Side-chain swaps in a minibinder for a UPF0102 protein

The target is UPF0102 protein NCTC12858_00474 from Porphyromonadaceae.

Target sequence: MARHNLLGERGEEAARNLLQAKGYRLLECNWVWSSKEIDIICQDHSYIVFVEVKTRTEGTAFSAHKAIDRQKIYNIVVAANHYIRTSGTSLRVRYDIVDVIAHTDGTLTLNHTEAAFHPPMMRQTYRALHHRSRNKNK

Starting binder sequence: MFKKLKNEDDVYELIMAGLGKAFKDGNENAIKDFIEWYNKNYPDLKVDKSGLFDDEEFDFSVDNIFEVMDKLYIKIMEKLDKQQ

Every structure here, and every verdict on whether binding rises, falls or holds, is computed rather than measured.

With the starting binder as the reference, do G20E and Y73L together make it a weaker binder?

Prediction: Yes, weaker. In the reference, binder G20 in helix 1 grazes target Y74, while binder Y73 in helix 3 lies against target M122, R123 and Y126. The variant has no reliable bound pose, and either swap could be responsible.

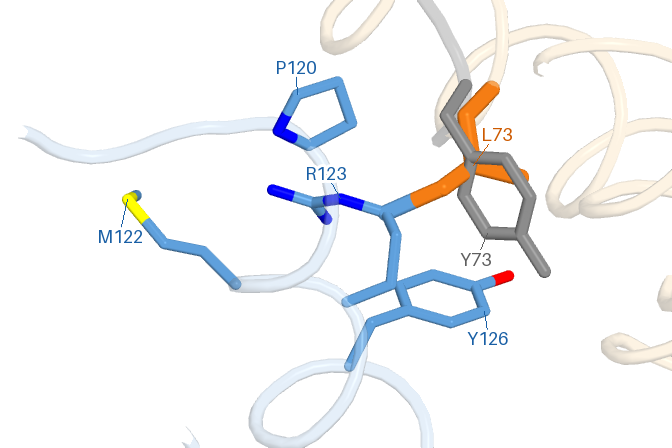
Y73L beside target P120, M122, R123 and Y126, with the old side chain gray, the new one orange and target residues blue. Throughout, dashed lines are the polar contacts of just the one model drawn; the text counts only contacts that most of the models share.

So if we introduce Y73L alone, does binding go down?

Prediction: Yes, it drops. Again the model cannot place the binder with confidence. Leucine lacks tyrosine's broad ring, and this particular reference may depend on that ring's contact with target M122, R123 and Y126.

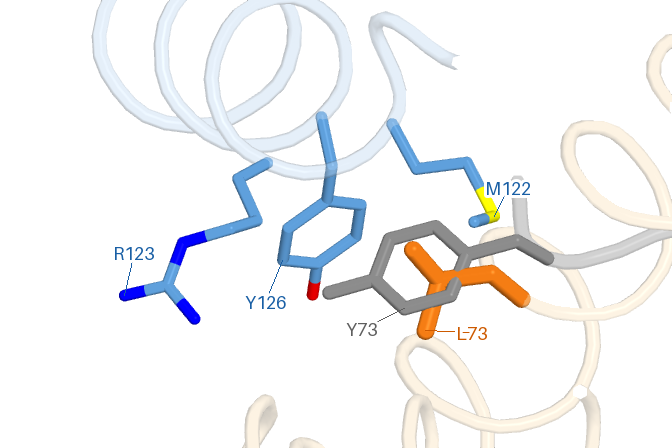
Y73L with target M122, R123 and Y126.

Is the effect of V62E on affinity positive, negative or null?

Prediction: Negative. Binder V62 in helix 3 nestles against target R70 and I73, and glutamate leaves the pose uncertain. A nearby arginine might seem to invite an acid, but the site probably suits a compact nonpolar group touching the isoleucine and the arginine's carbon chain.

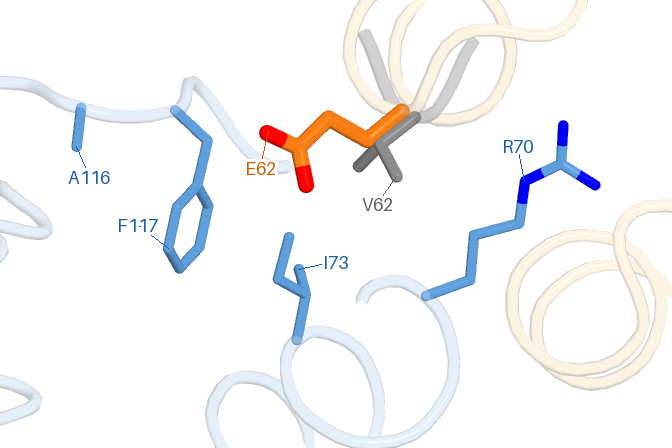
V62E, overlaid on the reference pose, with target R70, I73, A116 and F117.

How would you characterise the impact of D70L with I74Y on the bound state?

Prediction: The bound state is destabilised, and no dependable pose emerges. In the reference, binder D70 touches target P120 and hydrogen-bonds to T125 and the backbone of M121 and M122. Binder I74, a turn along helix 3, meets target T125, Y126 and L129. Leucine cannot make those hydrogen bonds and tyrosine may crowd its neighbours, but the two effects cannot be separated.

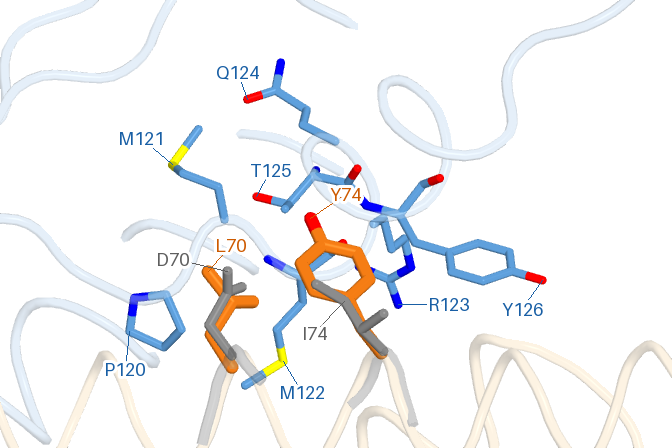
D70L and I74Y, overlaid on the reference pose, with target residues P120 through Y126.

Does D81L weaken the binder's hold on the target?

Prediction: Yes, it does. Binder D81, near the end of helix 3, both touches and hydrogen-bonds to target Y126. Leucine offers no polar partner for that tyrosine, which may be why the variant finds no clear pose.

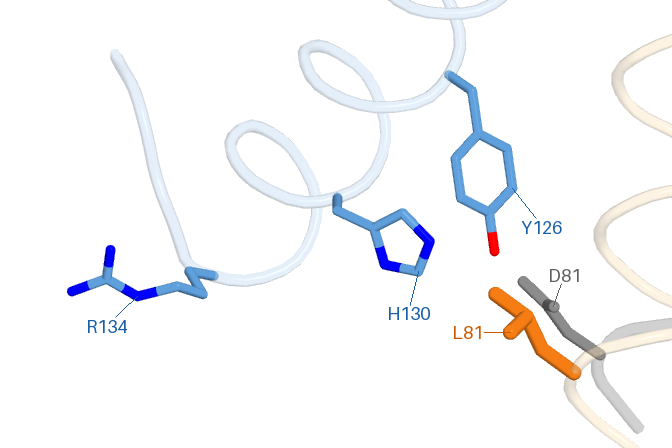
D81L with target Y126, H130 and R134.

If we make E8Y and F66L together, does binding go down?

Prediction: Yes, it falls, and the pose becomes unreliable. Binder E8 in helix 1 had a salt bridge to target R127, and binder F66 in helix 3 rested on target I73, H118, P119 and P120. Aromatic rings sit well against prolines, so leucine may be a poor substitute, though the lost charge could also matter.

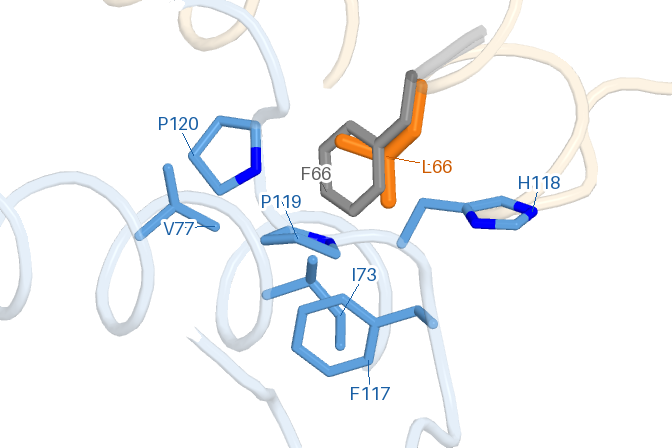
F66L with target I73, V77 and F117 through P120.

Is the effect of D70M positive, negative or null?

Prediction: Negative, with no trustworthy pose. This time binder D70 changes alone. Methionine, like leucine, cannot reproduce aspartate's hydrogen bonds to target M121, M122 and T125, suggesting that this reference needs a polar group there.

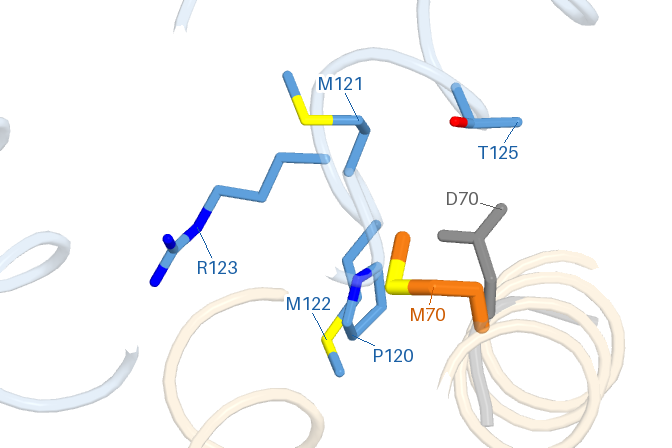
D70M, overlaid on the reference pose, with target P120 through R123 and T125.

What does L19F do to the bound state?

Prediction: The bound state is greatly stabilised. Binder L19 in helix 1 sits against target Y74, yet the phenylalanine only brushes it, so the contacts do not explain the gain. The larger ring might improve the binder's own packing. L19F is carried forward as the new reference.

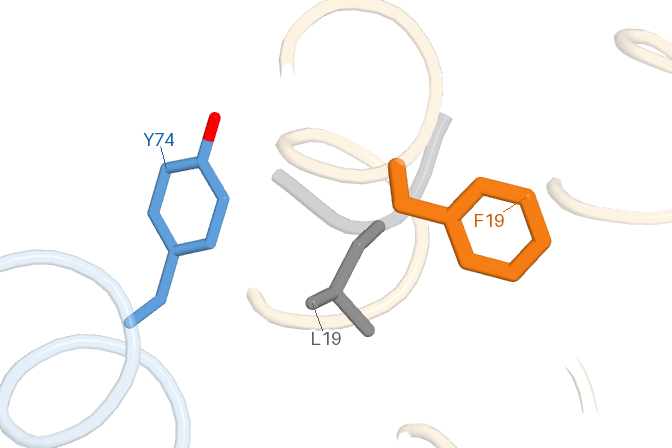
L19F with target Y74.

Does D9L make this a weaker binder?

Prediction: No, binding is about the same. Binder D9 in helix 1 forms a salt bridge with target R123, whereas leucine makes no lasting contact. That bridge appears dispensable, as ion pairs exposed to water often are. The reference keeps D9.

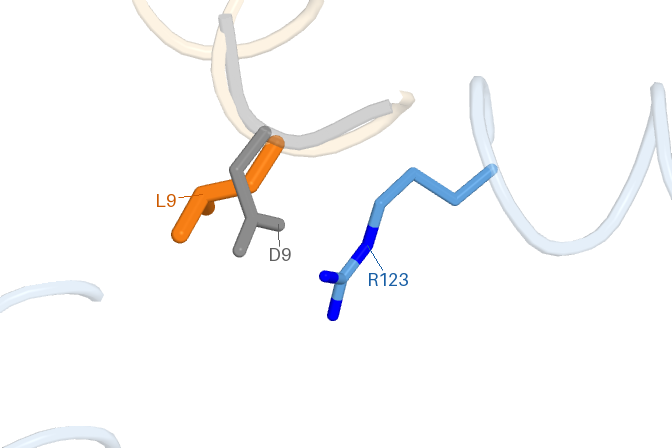
D9L with target R123.

So if we introduce K49E and S61E, does binding go down?

Prediction: No, it goes up. Neither of these binder loop positions had a persistent target contact. Binder E49 still has none, but E61 forms a salt bridge with target K66, and binder E8 now also leans on target R127. The new bridge and a more negative binder plausibly suit this basic target, although neither swap is tested alone. Both enter the reference.

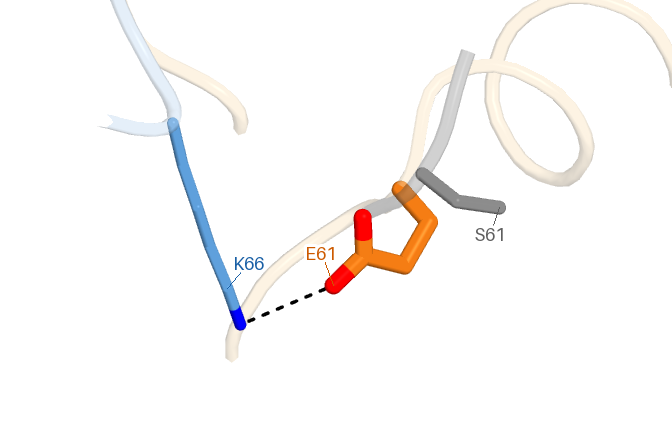
S61E with target K66.

Is the effect of E28K with Y73L on affinity positive, negative or null?

Prediction: Positive. Binder position 28 in helix 2 stays clear of the target before and after, and L73 gives up the tyrosine's contacts with target M122, R123 and Y126. Binder E8 and D9 also lose their salt bridges to target R127 and R123. In exchange, binder Y12 gains packing and a backbone hydrogen bond at target P120, and binder K24 reaches target Q71.

Y73L was unfavourable in the starting binder, so its effect seems to depend on its surroundings, perhaps through a shift in how the binder sits. We cannot credit E28K alone, since the reference has also changed. Both swaps are kept.

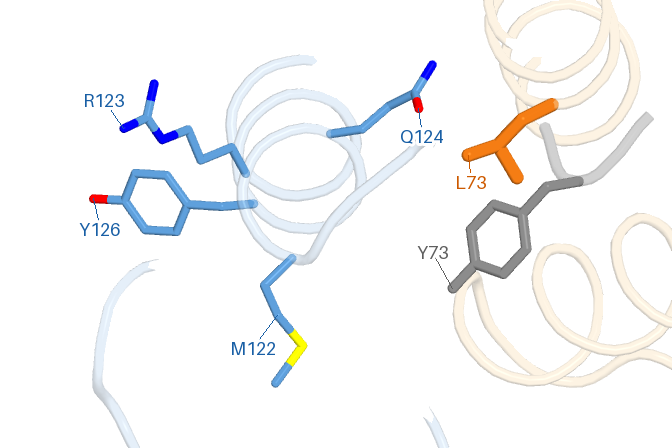
Y73L with target M122, R123, Q124 and Y126.

How would you characterise the impact of E8W with F66S?

Prediction: The bound state is strongly destabilised, with no convincing pose. Binder E8 now only skims target L129, whereas binder F66 covers target I73 and F117 through P120. Putting a small polar serine on that patch is the likelier cause, though the tryptophan may contribute.

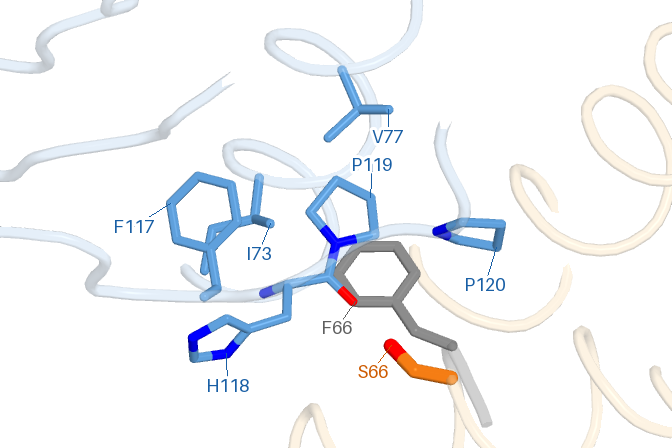
F66S, overlaid on the reference pose, with target I73, V77 and F117 through P120.

Do E8M and Y12W make this a weaker binder?

Prediction: Yes, weaker. Binder M8 gains contact with target M122 and Y126, and binder M16 with target Y74 and V78. Binder W12 touches target P120 and M122 but loses the tyrosine's hydrogen bonds to target N81 and the P120 backbone, while binder K24 leaves target Q71. The added nonpolar contact apparently fails to repay these losses, though the blame cannot be assigned to one swap.

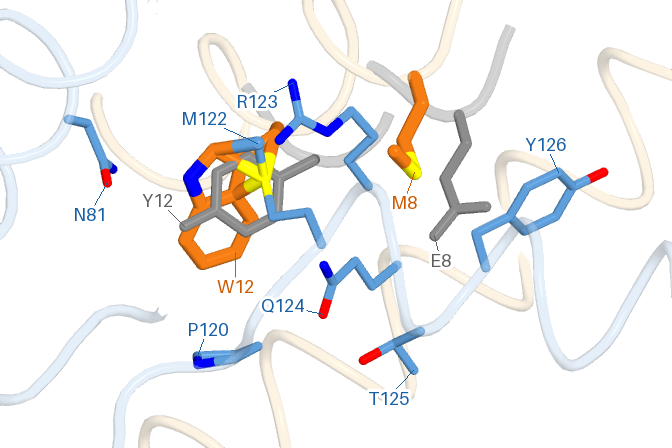
Y12W and E8M with target N81, P120 and M122 through Y126.

If we introduce E8H and M69Y, does binding go down?

Prediction: Yes, it drops sharply, and the binder has no well-defined pose. Binder E8 had only its glancing contact with target L129, while binder M69 in helix 3 rested on target P120. A rigid tyrosine may not fit where flexible methionine does, but the histidine remains a possible cause.

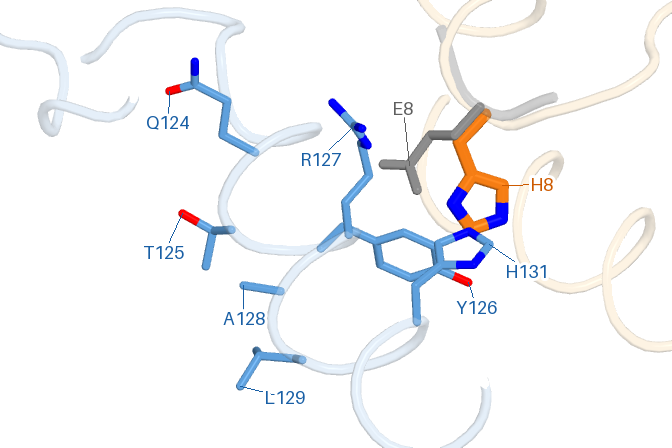
E8H with target Q124 through L129 and H131.

Is the effect of F23M with L73M positive, negative or null?

Prediction: Essentially null. In helix 1, binder M23 keeps the phenylalanine's packing against target R70 and Y74, along with the hydrogen bond from its own backbone to R70. Binder position 73 stays off the target either way. Nonpolar bulk seems sufficient at 23, without a ring. The reference is unchanged.

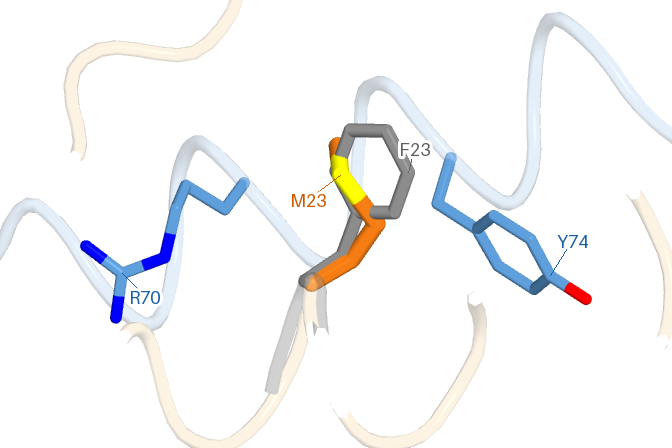
F23M with target R70 and Y74.

How does K71T affect the bound state?

Prediction: The bound state is practically unaltered. Neither lysine nor threonine at this position in the binder's helix 3 makes sustained contact with the target, consistent with the lack of effect. The swap is not kept.

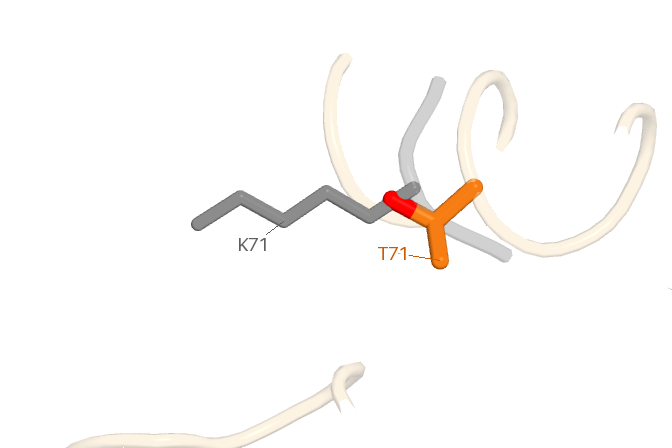
K71T, with no target residue near enough to be drawn.

The best design overall carries L19F, E28K, K49E, S61E and Y73L. It is predicted to bind far better than the starting binder, with a confidently modelled interface.

Final binder sequence: MFKKLKNEDDVYELIMAGFGKAFKDGNKNAIKDFIEWYNKNYPDLKVDESGLFDDEEFDFEVDNIFEVMDKLLIKIMEKLDKQQ

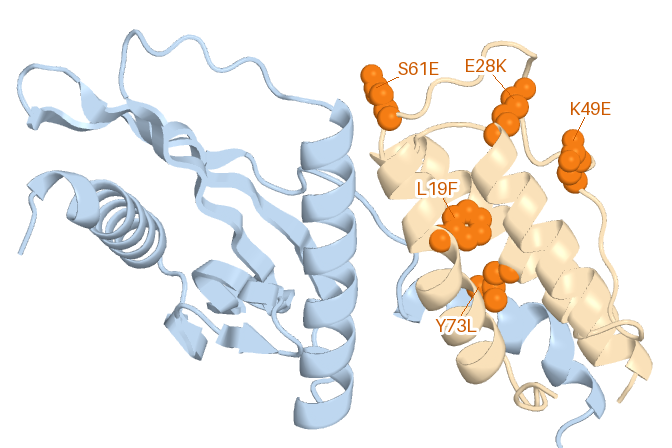
The final complex, with the target pale blue, the binder pale orange and the side chains that differ from the start as orange spheres.

What, then, does this target want? The predictions favour covering its F117 to P120 loop and the helix running from R70 to R85. In the binder's helix 3, that means a compact nonpolar V62 against target R70 and I73, an aromatic F66 across target I73 and the loop, and a flexible M69 on target P120. Binder D63, never varied, hydrogen-bonds to target H118. Aspartate is the safer choice at binder 70, although in the final model it only packs against target P120.

In helix 1, the models favour Y12 for its hydrogen bonds to target N81 and P120, and phenylalanine or methionine at 23 against target R70 and Y74. Binder E13, M16 and K24, also never varied, add a salt bridge to target R85, packing on V77 and packing on Q71, respectively. Phenylalanine at binder 19 gives the largest predicted gain despite little direct contact, and glutamates at binder 49 and 61 help as a pair.

The predictions argue against a charge at binder 62 and against nonpolar replacements for D70 or D81, at least in the starting binder. They also discourage shrinking F66 or enlarging Y12 or M69, though those swaps always came with a change at E8. Binder positions 9 and 71 tolerate the swaps tried, and position 73 shows that a swap disfavoured in one design can belong to a better one later.